Our target is a 4Fe-4S ferredoxin-type domain-containing protein from Methanothrix: MLKKSASLAAWAMMANMPLRLKAEVAIKMLLAGSDEQKRREIMHGVGERRRLTVPRDKIQWHPSIDQKACKRCKICLNFCPKGVYSEESDGSIAVTHPHECVMLCTGCEGRCPEGAISFPDRRDFYKYIYYV

And our starting design is a minibinder of 74 residues: SLKEKLHKIIDKIADKIMEKKYKKYKKNLEENKNKPPEPPDGSPGVSVELEYAFFAWFVEQVVKILKAIVDKLQ

The predicted pose of the binder on its target:
Amino acid sequence: MLKKSASLAAWAMMANMPLRLKAEVAIKMLLAGSDEQKRREIMHGVGERRRLTVPRDKIQWHPSIDQKACKRCKICLNFCPKGVYSEESDGSIAVTHPHECVMLCTGCEGRCPEGAISFPDRRDFYKYIYYV
Amino acid sequence: SLKEKLHKIIDKIADKIMEKKYKKYKKNLEENKNKPPEPPDGSPGVSVELEYAFFAWFVEQVVKILKAIVDKLQ
């Protein structure tokens, strides 16, 4: 019952991992215990093993801006470290580098005070991810 | 039977552990969903989901092993 509470997306990613990787990570997480820095380092290492099944530019994971709601405050532009957004000559904010968006990242969404930023459903995108 | 009772005890303990972990996972997910990405590819929300999934998978393996041991008892 509680195992069914994990997102289908997370379970799908686990299914695409080698058994040795699963065991290694689980053991490392157990040994780390409540040490948050060690746990972050372990998950960083999992991230380094992530691969895409197709080139990144074939995957349409990026934010969308509701221009009617957007107040041009530039919070999203200044927040994103990947340069996904830029300011147009008329002052509007555009997603000019959509493929620089980190796969499955939604960090800017809740930072928009107007709620103008949305993302696709993550569940449709886990098929593009596997681990070595 | 004794085997059935032991299976239920194992399941009950595992469910208790997972319930506690699930509450922490939901809190962590909410706290991290709006953080910037960290290299190489981390969305904190995805990392939180994966961390919980690894733990759940591990508990499942331990339960399977314990039940297999119980099933060999007379």

Let's begin with the site. The binder's second helix lies against a methionine-rich, helical surface of the target that includes Met13, Met14, Met29 and Met43. The loop leading into that helix runs past the target's Phe79, Pro81, Val102 and Cys105. Every structure and binding effect here is a computational prediction, with no experimental measurement behind it. We compare each variant with the baseline, meaning the best design so far.

We start in the binder's loop with G42L, where the glycine only grazes the target's Val102. The result is a predicted gain, and this becomes the baseline. Leu42 makes light contact with the target's Met43 and His44, while binder Asn34 gains a hydrogen bond to the backbone of target Gly107 and tyrosines in the binder's first helix gain packing. The benefit may be indirect, perhaps through a less flexible loop.

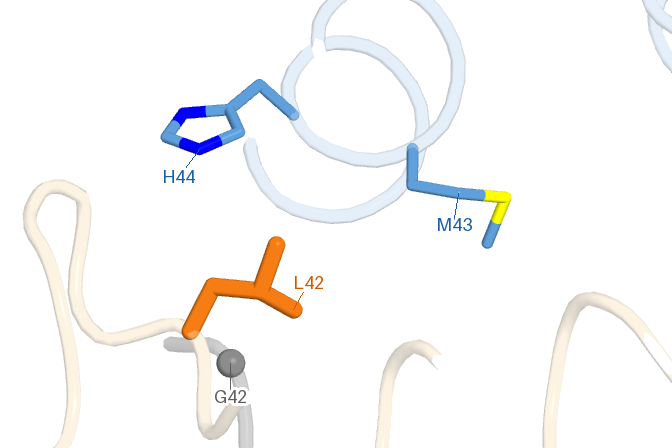
G42L beside target Met43 and His44, with the old side chain in gray, the new one in orange and target residues in blue. Here and below, any dashes link polar atoms that lie close in one sampled model; the discussion ignores those that don't recur across predictions.

Next is E60F, in the second helix, where the glutamate just brushes the target's Trp11. Computed binding stays about level, so we keep the glutamate. The phenylalanine hardly reaches Trp11 either, and seems to find little to bury itself against.

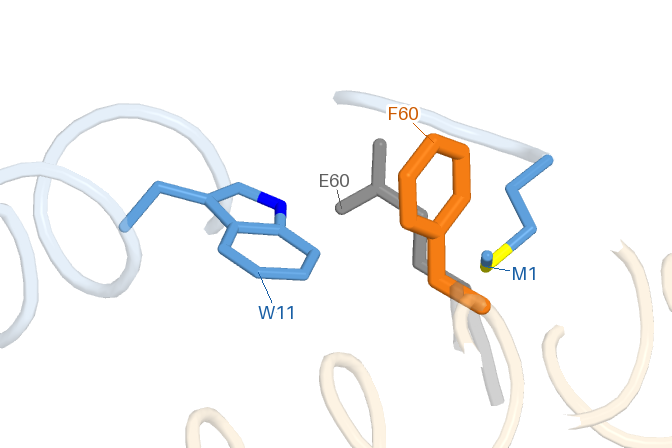
E60F with target Met1 and Trp11.

Back in the loop, P36A replaces a proline resting on the target's Phe79 and Pro81. This variant ranks about the same, and the baseline stands. Alanine keeps both partners, which suggests that a small nonpolar side chain is enough here.

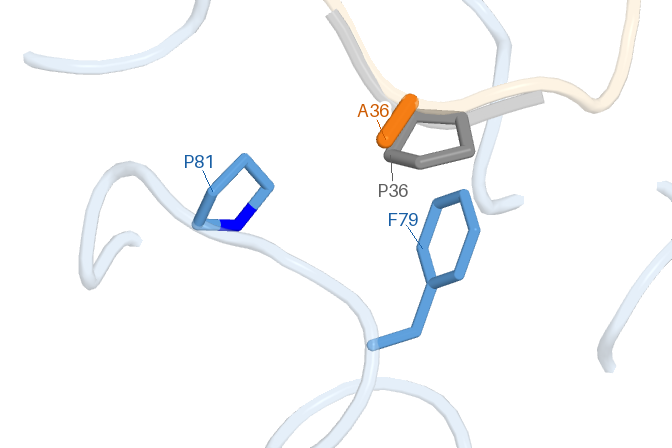
P36A beside target Phe79 and Pro81.

One position along, binder Pro37 sits against the target's Pro81, Val102 and Cys105. What does P37M do? The modelled interaction gets weaker, so proline stays. Methionine keeps Val102 and Cys105, but both it and binder Pro36 lose their packing on target Pro81. The proline ring probably holds this stretch in a shape that fits.

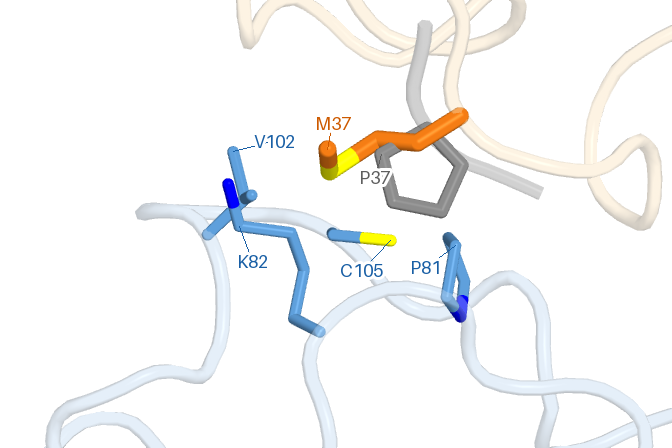
P37M among target Pro81, Lys82, Val102 and Cys105.

With E60L we return to the glutamate at the edge of target Trp11. The prediction hardly moves, and the replacement is set aside. Leucine does settle against Trp11, but binder Tyr25, Pro39 and Pro40 lose contacts, which may offset the new packing.

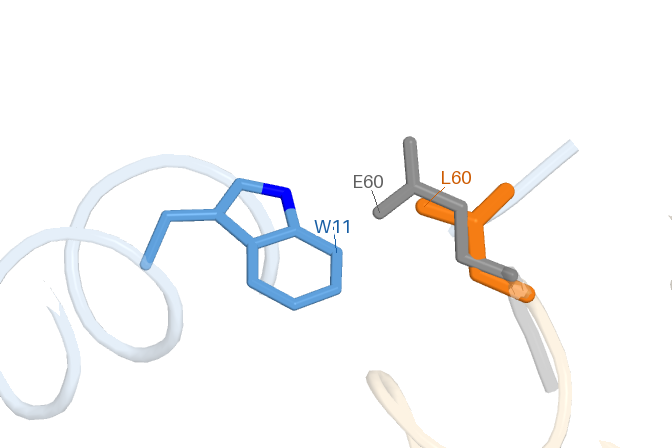
E60L next to target Trp11.

Now take K33R, at a loop lysine in only glancing contact with the target's Thr106 and Gly107. It comes out even in the prediction, leaving the baseline as it is. Arginine carries the same charge and is just as loosely engaged, so the target presumably sees little difference.

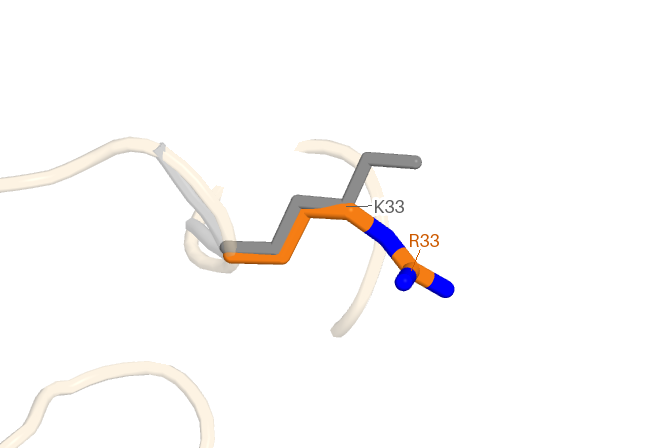
K33R, with no target residue near enough to be drawn.

S43G removes a small loop side chain that leans on the target's Cys105. Computed binding goes down, and we retain the serine. Glycine scarcely meets Cys105, and binder Asn34 loses its hydrogen bond to target Gly107. Lost packing and a floppier backbone could both contribute.

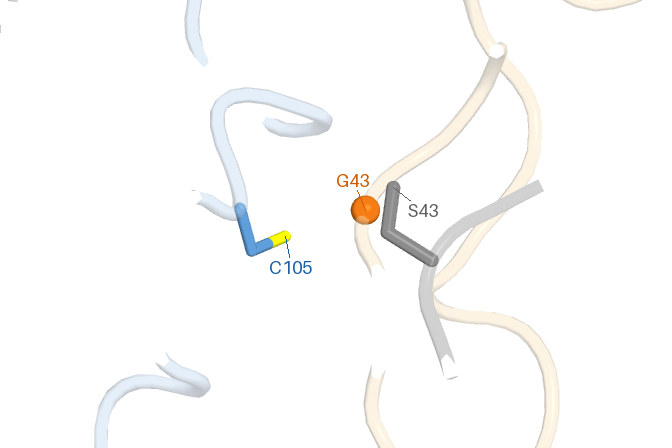
S43G beside target Cys105.

P36F puts an aromatic ring in place of the proline that lies on target Phe79 and Pro81. This one ranks lower and is dropped. Phenylalanine keeps those partners and also reaches the target's Lys82, Val102 and Cys105. But binder Pro37 comes off target Pro81, binder Asp41 loses its salt bridge to Lys82, and binder Asn34 loses its bond to Gly107. The bulky ring seems to win contacts at its neighbours' expense.

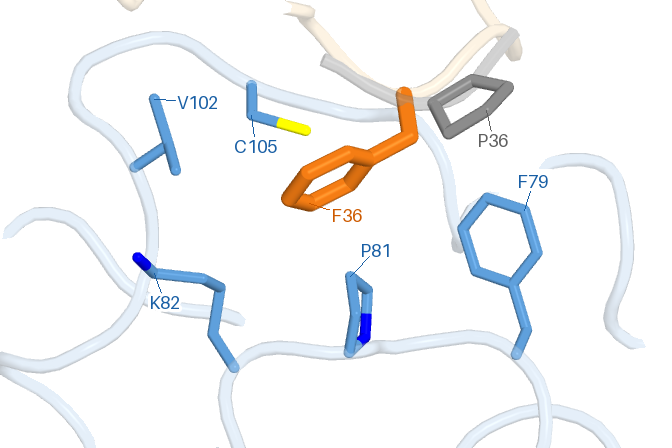
P36F among target Phe79, Pro81, Lys82, Val102 and Cys105.

What about N34H? This loop asparagine hydrogen-bonds to the backbone of target Gly107, rests on Gly110, and uses its own backbone to bond with target Arg111. There is no clear predicted change, so asparagine remains. Histidine preserves the latter contacts and bonds to the backbone of Gly110 instead of Gly107, apparently a fair exchange.

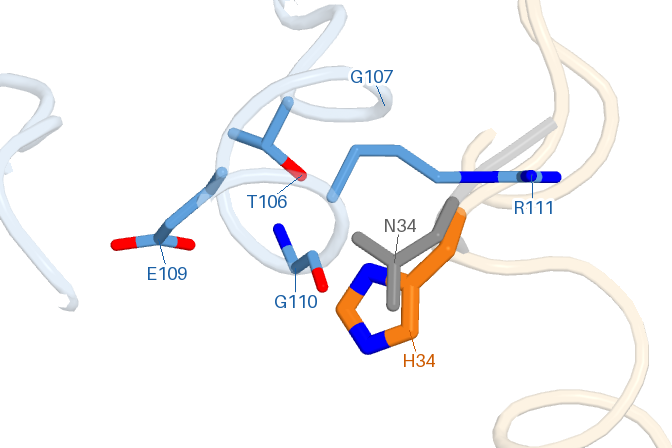
N34H with target Thr106, Gly107, Glu109, Gly110 and Arg111.

Over in the second helix, F54E replaces a phenylalanine surrounded by the target's Met14, Met17, Lys22, Val25, Met43 and Val46. The predicted loss is large, and the baseline holds. The variant cannot be placed on the target with confidence, so we have no new contacts to read. Most likely, this largely nonpolar pocket needs filling and is a costly place to bury a charge.

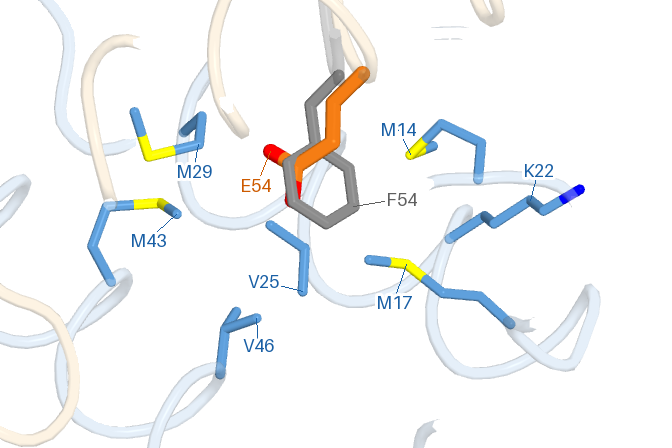
F54E laid onto the baseline's pose, among target Met14, Met17, Lys22, Val25, Met29, Met43 and Val46.

P36V brings a branched side chain to the proline's place on target Phe79 and Pro81. The modelled interaction is about as strong as before, and we stay with proline. Valine touches the same pair, so it appears to be an adequate stand-in.

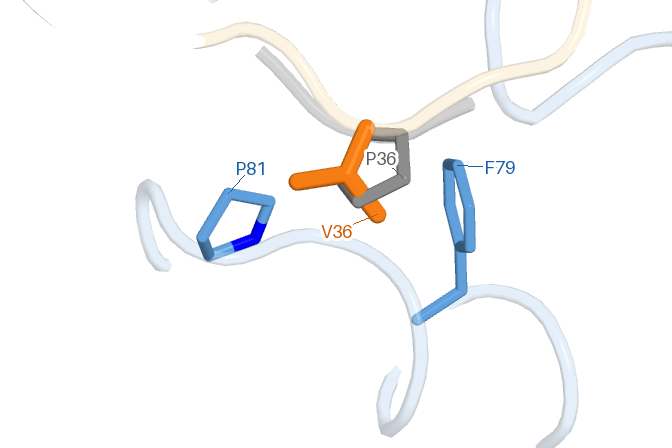
P36V beside target Phe79 and Pro81.

P36I goes a carbon larger, again replacing the proline against target Phe79 and Pro81. It ranks alongside the baseline and is not carried forward. Isoleucine also keeps both contacts. This position seems to accept a range of aliphatic side chains, with phenylalanine exceeding the room available.

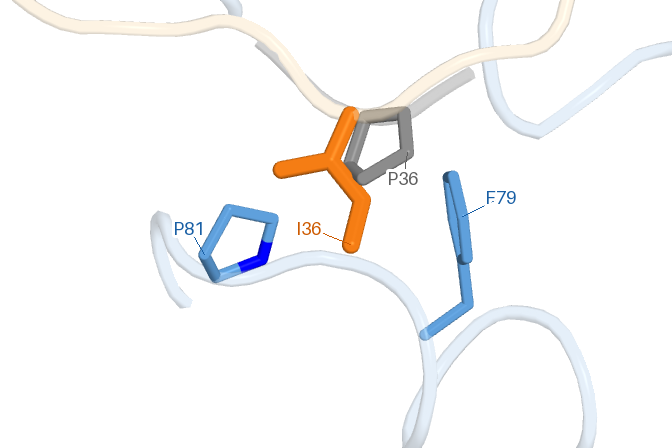
P36I beside target Phe79 and Pro81.

Near the start of the second helix, G45K replaces a glycine that has no lasting contact with the target. Computed binding goes up, and Lys45 joins Leu42 in the baseline. The lysine hydrogen-bonds to target Thr106, although it also approaches the like charge of target Arg122. The bond may help, and so may lysine's greater readiness to form a helix.

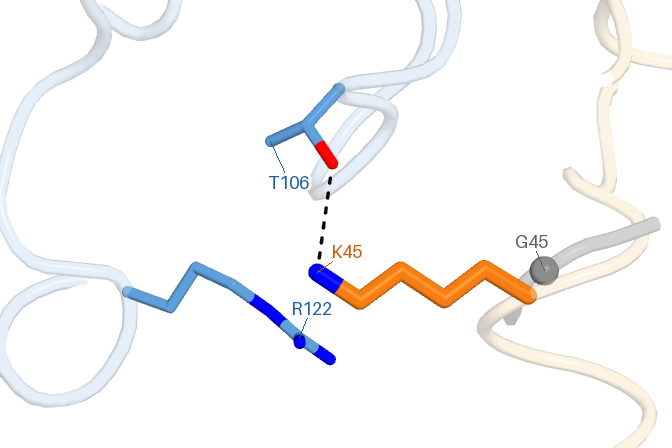
G45K with target Thr106 and Arg122.

Further along that helix, L50F replaces a leucine nestled against the target's Met13 and Met43. It comes out far behind in the prediction, so leucine stays. The ring adds contacts with target Met14, Met17 and Val46, all of which binder Phe54 already uses. Meanwhile binder Glu51 leaves target Met29, and binder Asp41 loses target Lys82 and Val102. Crowding of an occupied pocket is a plausible explanation.

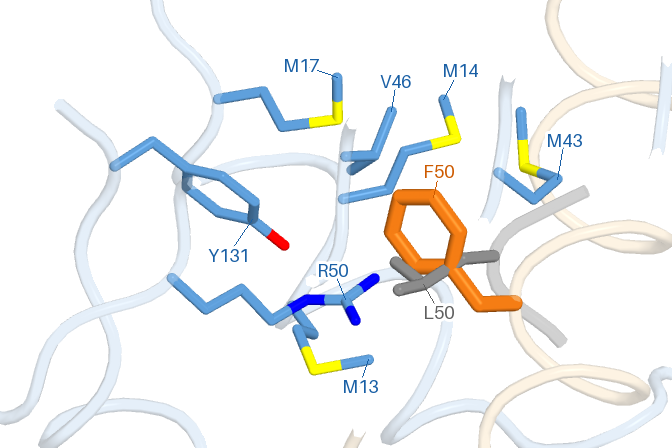
L50F among target Met13, Met14, Met17, Met43, Val46, Arg50 and Tyr131.

Next door, E51Q neutralizes a glutamate that lies against target Met29 and Met43 and forms a salt bridge with target Arg39. The modelled interaction gets stronger, and we carry Gln51 forward. Glutamine keeps the packing and hydrogen-bonds to Arg39, and a neutral amide may be cheaper to shield from water beside methionines. Notice that binder Lys45 loses its bond to target Thr106 here, so that bond looks dispensable.

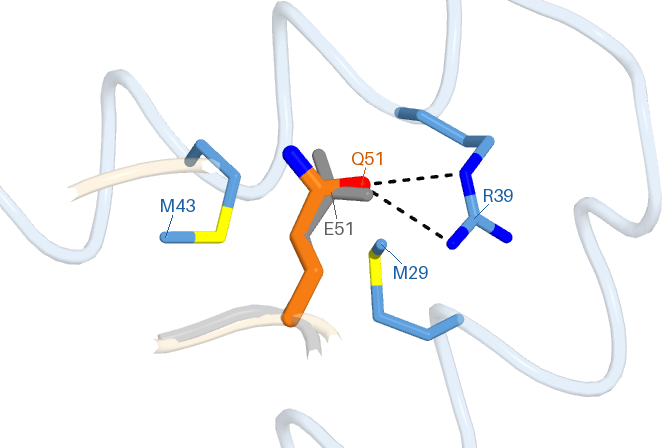
E51Q with target Met29, Arg39 and Met43.

On this baseline, P37M comes up again, with the proline still against target Pro81, Val102 and Cys105. We see a predicted loss and keep the proline. Methionine now reaches target Lys82 as well as Val102 and Cys105, but once more neither it nor binder Pro36 holds on to Pro81. That supports the idea that the proline shapes the loop.

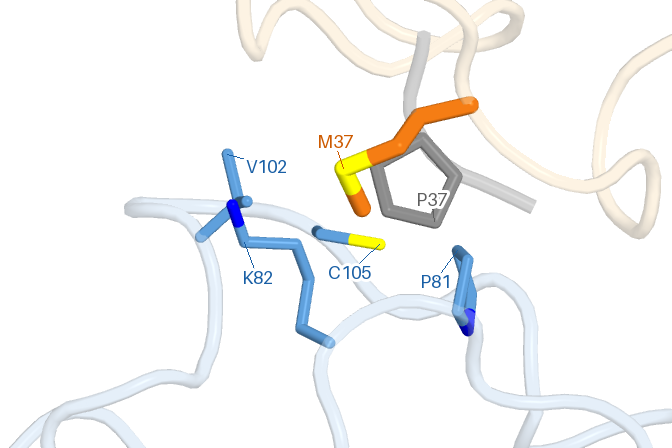
P37M on the updated baseline, among target Pro81, Lys82, Val102 and Cys105.

D41G removes a loop aspartate that forms a salt bridge with target Lys82, touches Val102, and hydrogen-bonds through its backbone to target Arg50. Computed binding is essentially unchanged, and the baseline stays. Of those contacts, glycine retains only the backbone bond, suggesting that the side chain's salt bridge contributes little on balance.

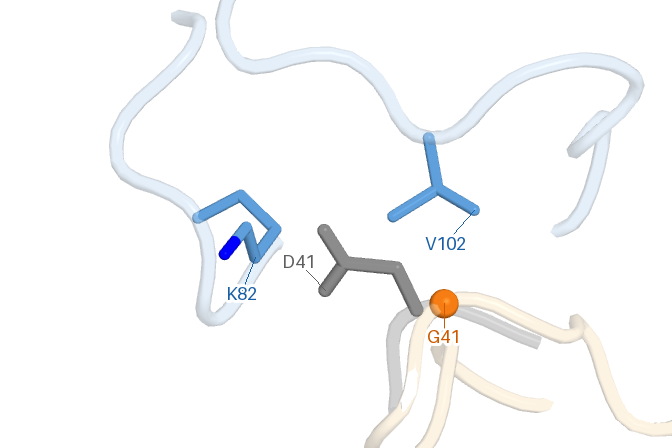
D41G beside target Lys82 and Val102.

The best design overall, then, carries G42L, G45K and E51Q. It ranks far higher than the start, and its interface is predicted with confidence. Here is its sequence: SLKEKLHKIIDKIADKIMEKKYKKYKKNLEENKNKPPEPPDLSPKVSVELQYAFFAWFVEQVVKILKAIVDKLQ

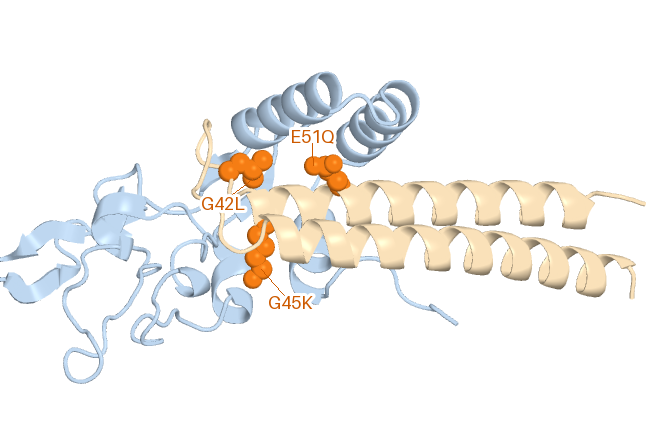
The whole final complex, with the target in pale blue, the binder in pale orange and the side chains that differ from the start as orange spheres.

So what does this target want from a binder? The predictions favor a nonpolar helical face fitted to its methionine-rich surface, with Phe54 filling the pocket and the smaller Leu50 alongside. Binder Trp57 and Phe58 extend that face, though no variant tests them. At binder position 51 they favor neutral glutamine over glutamate, even beside the target's Arg39, and at positions 42 and 45 they prefer leucine and lysine, respectively, to glycine.

In the binder's loop, they favor proline at 37, serine at 43 and a modest aliphatic side chain at 36, while positions 33, 34 and 41, like 60 in the helix, tolerate the replacements tried. What they tell us to avoid is a negative charge at 54, phenylalanine at 36 or 50, methionine at 37 and glycine at 43. On this surface, a side chain that fits with its neighbours is predicted to do better than one that simply touches more of the target.